An aspartate on a helix of the target sits where tyrosine and lysine side chains of an antibody converge. The target is an XRE-family helix-turn-helix DNA-binding transcriptional regulator from Sphingobacterium, and the binder is an antibody Fv. All structures and binding changes here are computed, not measured.

Target sequence: MAQSQYRDQEYLVKLGNHIKAIREKKGLSQEDLAELCDVDTRQIGRIERAETNSTISILKKIADKLNINISQLLDF

Starting design: VH: QVQLVQSGAEVKKPGASVKVSCKASGYTFTEYAMHWVRQAPGQGLEWMGYIAPEFDYTKYNEKFKGKATMTSDTSASTAYMELSSLRSDDTAVYYCARLPQPFVSEEDYWGQGTTVTVSS VL: DIVMTQSPSTLSASVGDRVTITCKASQSISTTLAWYQQKPGKAPKLLISDASTLQSGVPSRFSGSGSGTEFTLTISSLQPDDFATYFCQQYYKTPRTFGQGTKLEIK

Structure prediction before any mutation:
């Protein structure tokens, strides 16, 4: 029987809110961040709304494009 | 004191290009987007786009893609807007501005405006 | 694009009058609406941000209200210095869009 991927929804909600707060403090729309990251705008929205179990790779890309260390992205 | 000082008026012929500068002082240039707004004679205000120097990122109003190119020089705290293939309907006053943005700032600062006149 | 429609286009009033300028958005913009004043030959000046937040140094006779799609700028007692053109601007989505302007003429 296949196992579901581990998912901590409460942590993903906090992460999504923190990403949103950082993005807004930087003056960027979801579309702007998506363009910077070369991803679909809907993917940024899903991450911020905690609708995906985001990979560390996408979080690293977001941090890089926001000109912050990934540790700041996770500091909530 | 925040100041935005723009380059002087320009008179150009159709088909030419012009590059308007906007030198910022009194704040950390890279922390805020620089917007460009135009106003044709006797007309309202039109938002053209912004450059966010922190991210080397530009956002254009689709109407001005291909017409306007926005750049910046962070070492000189200066934003630039180049208009290419000028036509008579590009005649306007062009402003640089810091504009209100949720969660960033509720203040505005405007350059004095640069008049670009395109005539044969 | 979000269309901003101002009314009236021109308004004549006397010193001491109360005036109201309205701005309607083609879709909800929450409260992300600014009011600007522009005098001839000058850059626009921000009066109000976030629909109702009065900017520092702007006289208290100016006020703003509204949310969603309908917004108002009110000047409670006109002064000679208030002769100008007024614009609303939405900054909910790019492109930012301005209303067409209201020219306030003093009788």
């Amino acid at each position: 029987m296949a196992q579901s991927q581990y998912r901590d929804q409460e942590y993903l909600v906090k992460l999504g809110n923190h990403i949103k707060a950082i993005r807004e403090k930087k003056g960027l729309s979801q579309e702007d961040l998506a363009e910077l990251c070369d991803v679909d705008t809907r993917q940024i929205g899903r991450i911020e709304r905690a609708e995906t179990n985001s990979t560390i790779s996408i979080l690293k890309k977001i941090a890089d494009k926001l000109n912050i260390n990934i540790s700041q992205l996770l500091d909530f | 004191q925040v100041q935005l000082v723009q380059s002087g008026a320009e008179v150009k012929k159709p088909g030419a290009s012009v590059k308007v500068s906007c030198k910022a002082s009194g704040y950390t240039f890279t922390e805020y987007a620089m917007h460009w707004v135009r106003q044709a004679p006797g007309q309202g205000l039109e938002w053209m786009g912004y450059i966010a120097p922190e991210f080397d990122y530009t956002k254009y109003n689709e109407k001005f893609k291909g017409k306007a190119t926005m750049t910046s020089d962070t070492s000189a705290s200066t934003a630039y807007m180049e208009l290419s293939s000028l036509r008579s309907d590009d005649t306007a006053v062009y402003y640089c501005a810091r504009l209100p943005q949720p969660f960033v700032s509720e203040e505005d600062y405007w350059g004095q405006g640069t008049t670009v006149t395109v005539s044969s | 694009d979000i269309v901003m429609t101002q009314s009236p286009s021109t308004l004549s009033a006397s010193v001491g009058d109360r005036v109201t300028i309205t701005c309607k958005a083609s879709q909800s913009i929450s409260t992300t609406l600014a009011w600007y004043q522009q005098k001839p030959g000058k850059a626009p000046k921000l009066l109000i941000s976030d629909a109702s937040t009065l900017q520092s140094g702007v006289p208290s006779r100016f006020s703003g209200s509204g949310s969603g799609t309908e917004f108002t700028l009110t000047i409670s007692s006109l002064q000679p210095d208030d002769f100008a053109t007024y614009f609303c601007q939405q900054y909910y989505k790019t492109p930012r869009t301005f209303g067409q302007g209201t020219k306030l003429e003093i009788k």

Numbering runs sequentially along each chain rather than by an antibody scheme. The aspartate is target Asp32, which shares its helix with Glu31, Glu35 and Leu36. Just before that helix, target Gly27, Leu28 and Ser29 form a loop. Each step makes one substitution in the parent, meaning the best design so far, and the parent changes only when a substitution is kept.

## Step 1: F55I

Heavy-chain Phe55, in CDR-H2, rests against target Lys26, Leu28, Leu36 and Leu66. What happens when it becomes isoleucine?

Result: Predicted affinity falls sharply, and no reliable binding arrangement emerges. A branched side chain probably cannot cover this hydrophobic patch as the broad ring does.

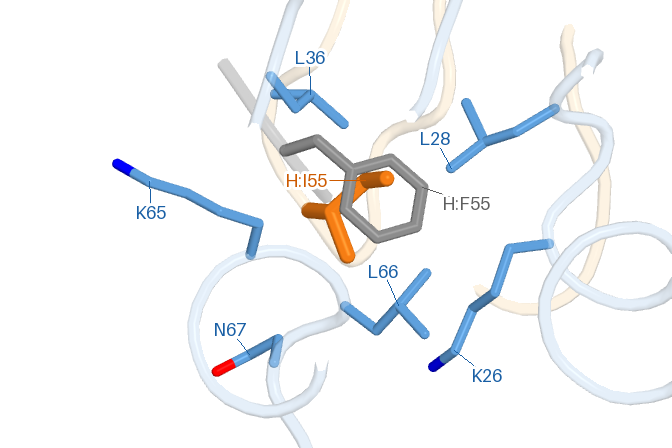
Heavy-chain F55I, with the old side chain gray, the new one orange, and target residues including Lys26, Leu28, Leu36 and Leu66 blue. Only one of the repeated predictions is pictured each time, with dashes for its possible hydrogen bonds; only those that persist from model to model count as bonds in the text.

## Step 2: F103G

Heavy-chain Phe103, in CDR-H3, lies against target Glu24. What does removing its side chain do?

Result: On this parent, glycine is strongly disfavored by the calculation. The antibody's placement becomes uncertain, and the contacts alone do not explain why.

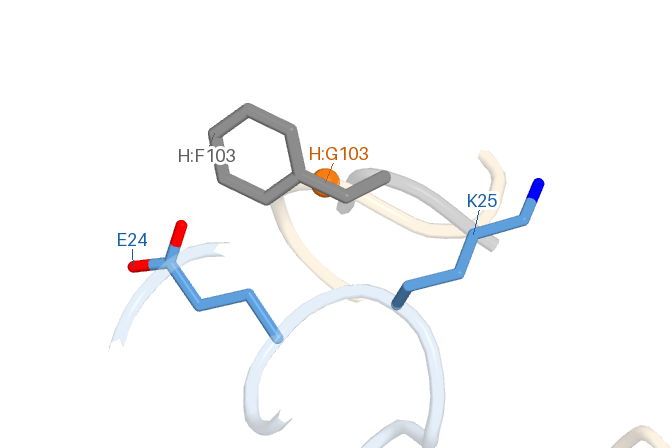
Heavy-chain F103G beside target Glu24 and Lys25.

## Step 3: Q101P

Heavy-chain Gln101, in CDR-H3, touches target Gly27. How does proline fare here?

Result: Computed binding goes down steeply, leaving no dependable model of the complex. Proline removes the polar side chain and changes the backbone's preferred angles, which may reshape CDR-H3.

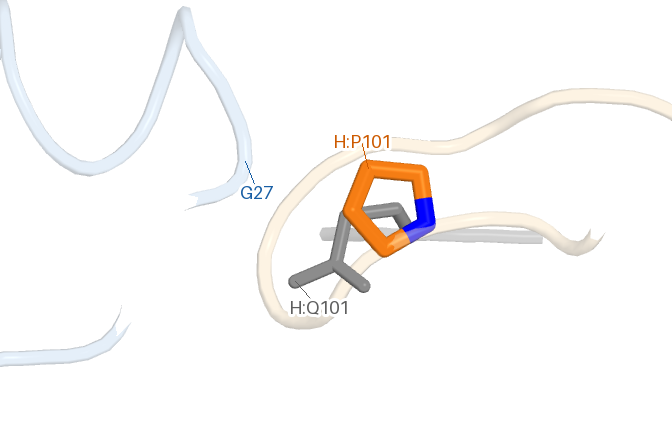
Heavy-chain Q101P near target Gly27.

## Step 4: Y57V

Heavy-chain Tyr57, in CDR-H2, hydrogen-bonds to target Asp32 and Glu35 and leans on Asp32 and Leu36. What follows from a change to valine?

Result: The variant is predicted to bind far more weakly and has no well-defined position on the target. Valine is short and its side chain cannot donate a hydrogen bond, so it likely leaves the carboxylates short of a partner.

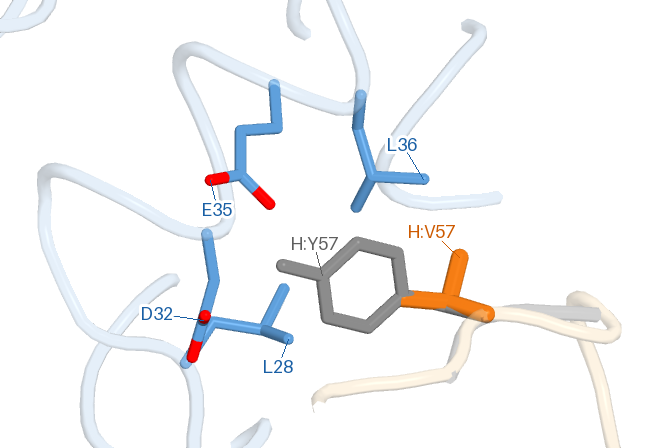
Heavy-chain Y57V laid onto the parent's pose, with target Leu28, Asp32, Glu35 and Leu36.

## Step 5: V104P

Heavy-chain Val104, in CDR-H3, sits against target Lys25. What does proline do in its place?

Result: The substitution is computed to be highly unfavorable, and the interface cannot be modelled with confidence. Proline is also small and nonpolar, so its rigid backbone is a plausible cause.

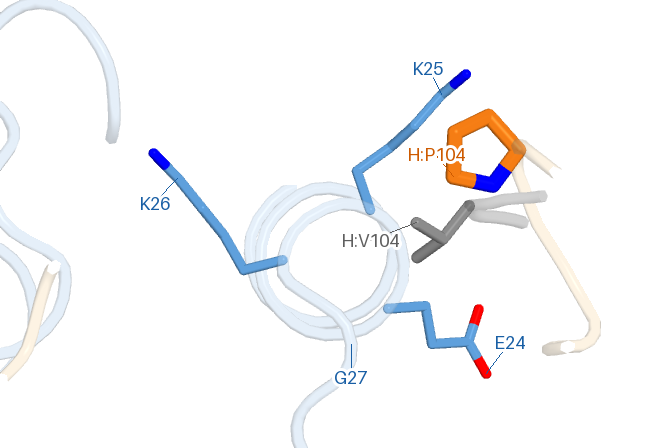
Heavy-chain V104P overlaid on the parent's pose, with target Glu24, Lys25, Lys26 and Gly27.

## Step 6: A33N

Heavy-chain Ala33, in CDR-H1, has no consistent contact with the target. What happens with asparagine?

Result: Predicted affinity rises, and A33N is kept. Asn33 hydrogen-bonds to the backbone of target Gly27, and heavy-chain Phe55 now also touches target Asn67. Glycine leaves its backbone accessible, and the amide probably helps by reaching a polar group that alanine cannot use.

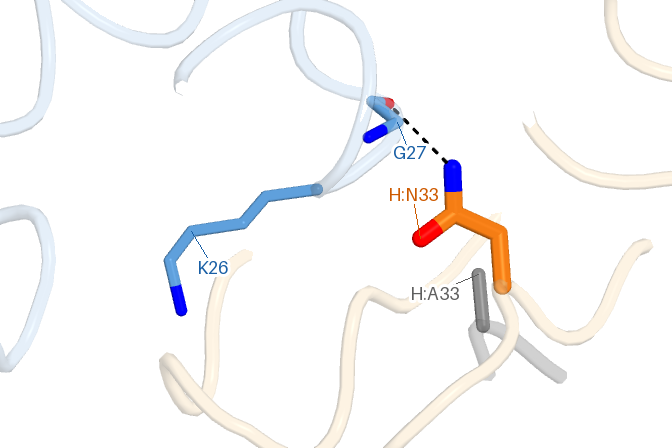
Heavy-chain A33N beside target Lys26 and Gly27.

## Step 7: Y57L

In the new parent, heavy-chain Tyr57 lies along target Asp32, Glu35 and Leu36, still hydrogen-bonding to the acids. How does leucine compare?

Result: Computed binding goes down. Leu57 touches the same residues without the hydrogen bonds. Heavy-chain Lys59 also loses its salt bridges to target Asp32 and Glu35, and heavy-chain Phe55 leaves target Asn67. Nonpolar packing alone seems insufficient on this acidic surface.

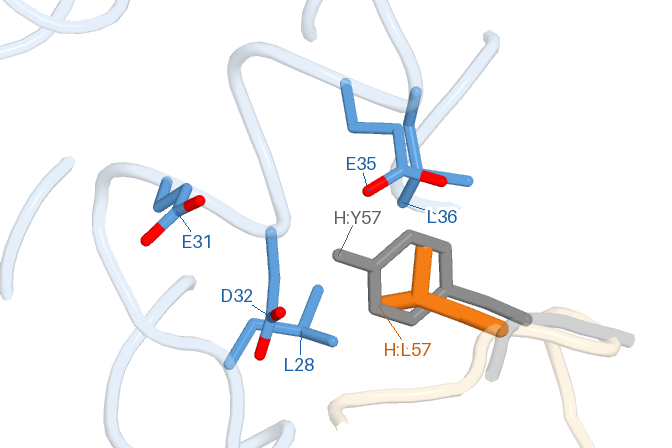
Heavy-chain Y57L with target Leu28, Glu31, Asp32, Glu35 and Leu36.

## Step 8: Q101G

Heavy-chain Gln101 now only grazes target Gly27. What is the effect of glycine here?

Result: Predicted affinity drops a long way, and the complex has no trustworthy pose. So faint a contact hardly explains the loss. Taken with Q101P, the result suggests that glutamine supports the shape of CDR-H3.

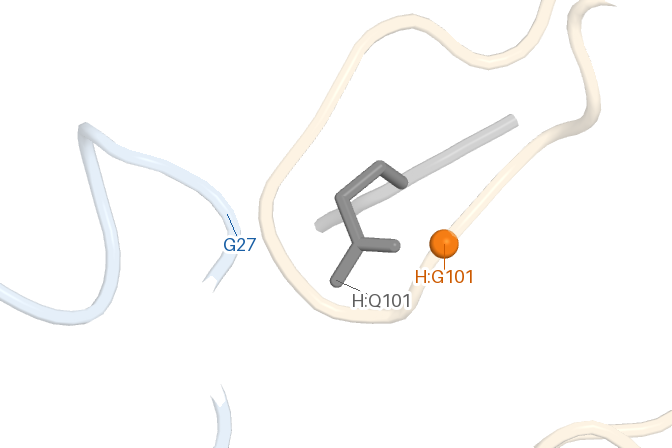
Heavy-chain Q101G near target Gly27.

## Step 9: P102Y

Heavy-chain Pro102, in CDR-H3, just brushes target Glu24. What changes with tyrosine?

Result: The calculation strongly disfavors it. Tyr102 makes the same marginal contact, so the interface offers no explanation. Proline may be holding the loop in a useful conformation.

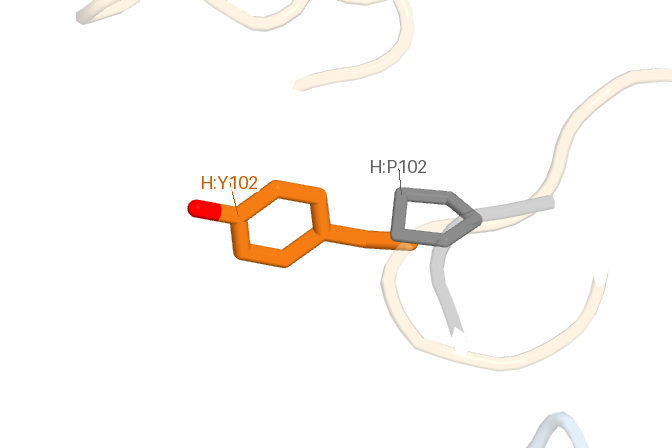
Heavy-chain P102Y, with no target residue close enough to be drawn.

## Step 10: F103G

Heavy-chain Phe103 still rests on target Glu24. How does glycine fare now that the parent carries A33N?

Result: This variant is predicted to bind more tightly and becomes the parent. Gly103 only skims target Glu24 and Lys25, which does not account for the gain. A33N is the only sequence difference from step 2, so its hydrogen bond may steady the interface enough for CDR-H3 to benefit from less bulk or more flexibility.

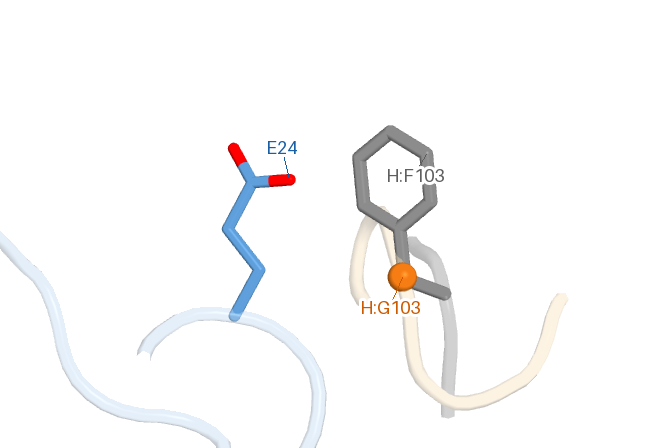
Heavy-chain F103G beside target Glu24.

## Step 11: P53I

Heavy-chain Pro53, in CDR-H2, makes no lasting contact with the target. What does isoleucine do there?

Result: Computed binding goes up, and P53I is carried forward. Ile53 has no regular target contact either, but heavy-chain Asn33 now nestles against target Gly27. The effect is probably indirect, perhaps through a small adjustment of neighboring loops.

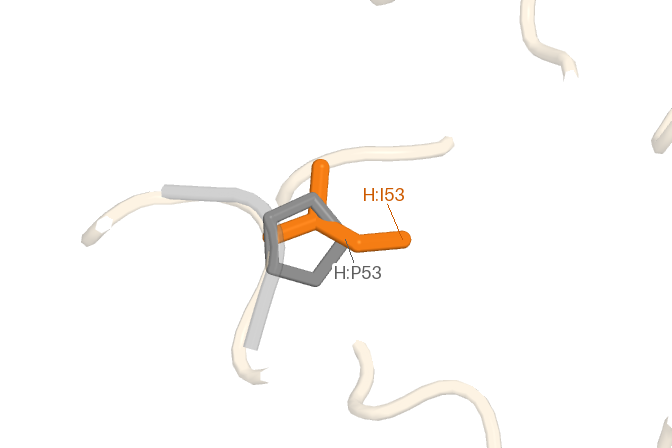
Heavy-chain P53I, with no target residue near enough to show.

## Step 12: Y57D

Heavy-chain Tyr57 retains its hydrogen bonds to target Asp32 and Glu35 and its contact with Leu36. What if it becomes aspartate?

Result: Predicted affinity plunges, and no convincing bound arrangement is found. Aspartate puts a negative charge where a donor faced the target's carboxylates, so repulsion is a likely cause.

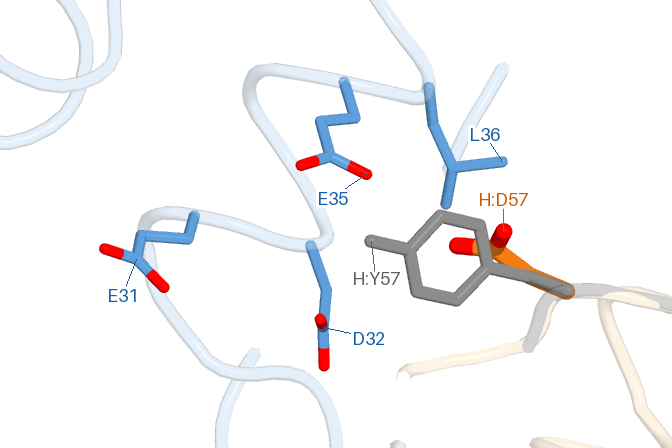
Heavy-chain Y57D placed on the parent's pose, with target Glu31, Asp32, Glu35 and Leu36.

## Step 13: Y50W

Heavy-chain Tyr50, in CDR-H2, touches target Asp32 and hydrogen-bonds to it. How does tryptophan compare?

Result: It is computed to be very unfavorable. Trp50 still touches target Asp32 but forms no hydrogen bond, and heavy-chain Asn33 loses its packing against target Gly27. The larger indole apparently cannot place its donor where the hydroxyl sits.

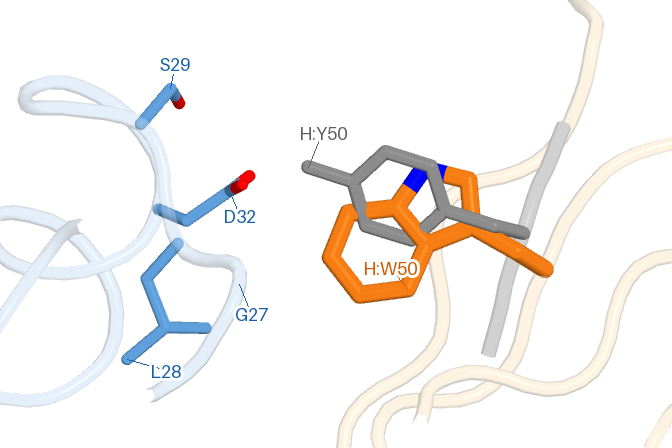
Heavy-chain Y50W with target Gly27, Leu28, Ser29 and Asp32.

## Step 14: F55L

Heavy-chain Phe55 covers target Lys26, Leu28, Leu36, Leu66 and Asn67. What happens with leucine?

Result: The variant is predicted to bind much more weakly. Leu55 reaches only target Leu28 and Leu66. Heavy-chain Tyr50 gains a hydrogen bond to the backbone of target Gly27, and heavy-chain Tyr57 meets target Leu28, but these do not compensate. As with isoleucine, the ring's breadth seems to be what is missing.

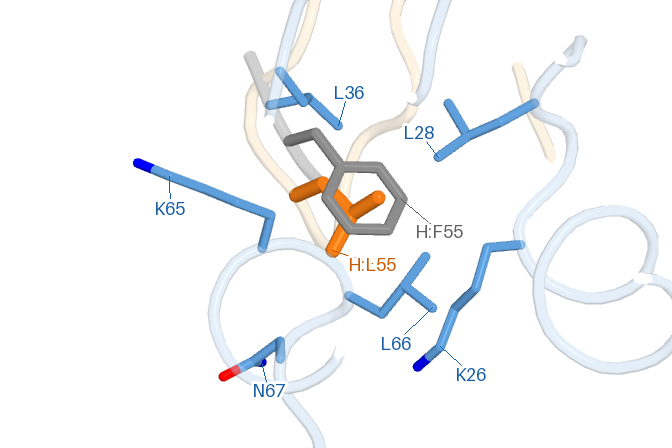
Heavy-chain F55L among target Lys26, Leu28, Leu36, Lys65, Leu66 and Asn67.

## Step 15: N33S

Heavy-chain Asn33 lies against target Gly27 and hydrogen-bonds to its backbone. What does serine do here?

Result: Computed binding goes down sharply. Ser33 scarcely reaches target Gly27, and the hydrogen bond is gone. Serine is polar but, like the original alanine, probably too short.

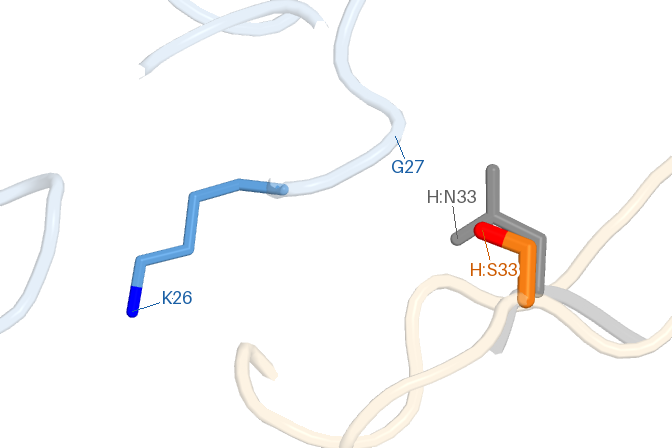
Heavy-chain N33S beside target Lys26 and Gly27.

## Step 16: Y57H

Heavy-chain Tyr57 spans target Asp32, Glu35 and Leu36, hydrogen-bonding to the acids. How does histidine fare?

Result: Predicted affinity is essentially unchanged, and the parent keeps tyrosine. His57 reproduces the hydrogen bonds and the packing. A ring bearing a donor, which valine, leucine and aspartate lack, appears to be the useful feature.

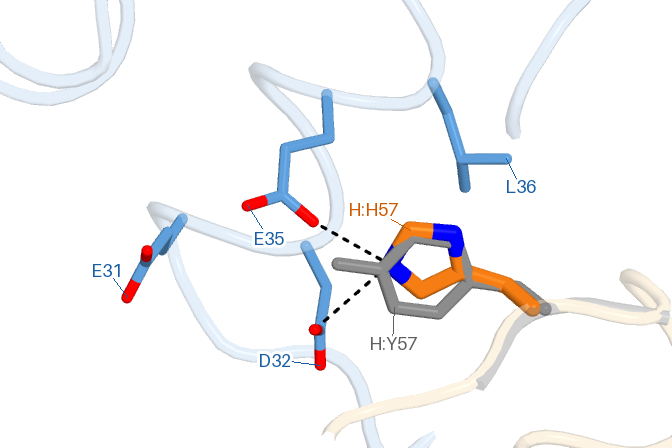
Heavy-chain Y57H with target Glu31, Asp32, Glu35 and Leu36.

## Step 17: Y50F

Heavy-chain Tyr50 rests on target Asp32 and hydrogen-bonds to it. What follows from removing just its hydroxyl?

Result: Phenylalanine is heavily disfavored by the calculation. Phe50 makes only glancing contact with target Gly27 and Asp32, and heavy-chain Asn33 again loses its packing against target Gly27. Together with Y50W, this points to a precisely placed hydroxyl as the key group.

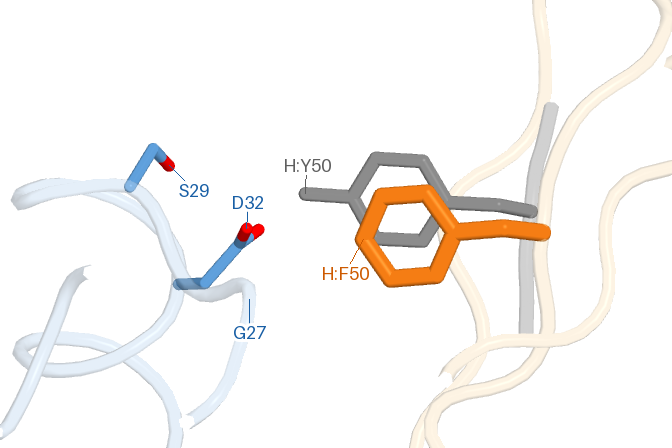
Heavy-chain Y50F with target Gly27, Ser29 and Asp32.

## Step 18: A52W

Heavy-chain Ala52, in CDR-H2, lightly touches target Leu28. What happens with tryptophan?

Result: Predicted affinity falls steeply. The antibody adopts a different pose, with Trp52 against target Ile22, Ile68 and Gln72. The original interface probably has no room for so large a side chain.

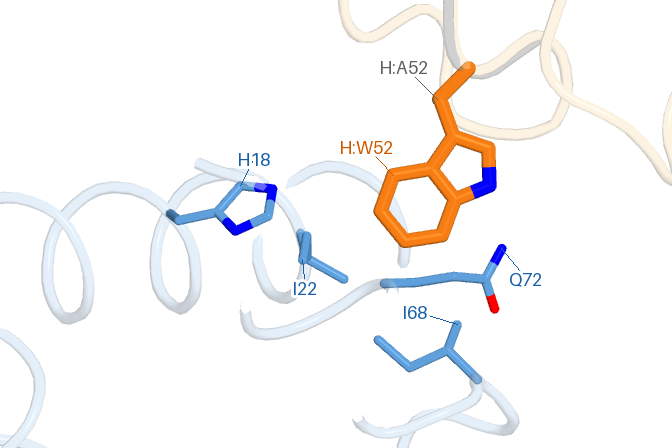
Heavy-chain A52W with the parent laid onto the new pose, showing target His18, Ile22, Ile68 and Gln72.

## The final design

The best design carries heavy-chain A33N, P53I and F103G. It is predicted to bind far more tightly than the starting design, and its interface is modelled with confidence.

Final design: VH: QVQLVQSGAEVKKPGASVKVSCKASGYTFTEYNMHWVRQAPGQGLEWMGYIAIEFDYTKYNEKFKGKATMTSDTSASTAYMELSSLRSDDTAVYYCARLPQPGVSEEDYWGQGTTVTVSS VL: DIVMTQSPSTLSASVGDRVTITCKASQSISTTLAWYQQKPGKAPKLLISDASTLQSGVPSRFSGSGSGTEFTLTISSLQPDDFATYFCQQYYKTPRTFGQGTKLEIK

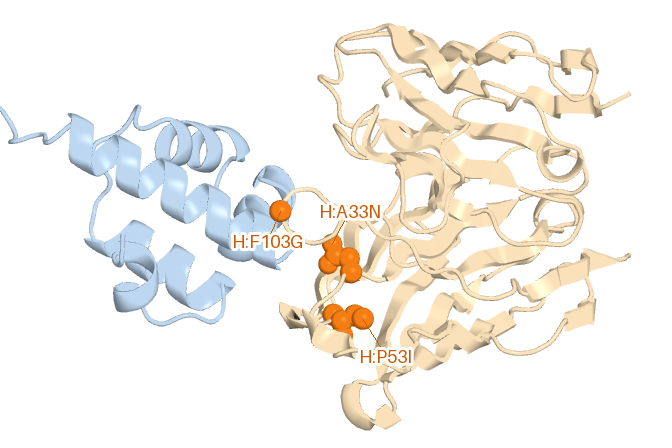
The whole final complex, with the target pale blue, the binder pale orange, and side chains that differ from the start as orange spheres.

## What this target wants

The modelled interface rests on heavy-chain residues, and no light-chain substitution is tested. Against the target's acidic helix, the predictions favor donors and positive charge: tyrosine at heavy-chain position 50, and tyrosine or histidine at 57. Heavy-chain Lys59, though never varied, forms salt bridges with target Glu31, Asp32 and Glu35.

For the target's patch of Leu28, Leu36 and Leu66, the predictions favor the broad ring of heavy-chain Phe55. For the backbone of target Gly27, they favor the reach of heavy-chain Asn33. Heavy-chain Val104 meets target Lys25, while heavy-chain Glu54, also unvaried, pairs with target Lys26 and hydrogen-bonds to target Asn67.

Among heavy-chain positions with little direct contact, the calculation prefers Ala52, Ile53, Gln101 and Pro102, along with Gly103 once Asn33 is present. It disfavors aliphatic replacements for the rings at 55 and 57, negative charge at 57, loss of the hydroxyl at 50, a shorter side chain at 33, great bulk at 52, and proline at 101 or 104.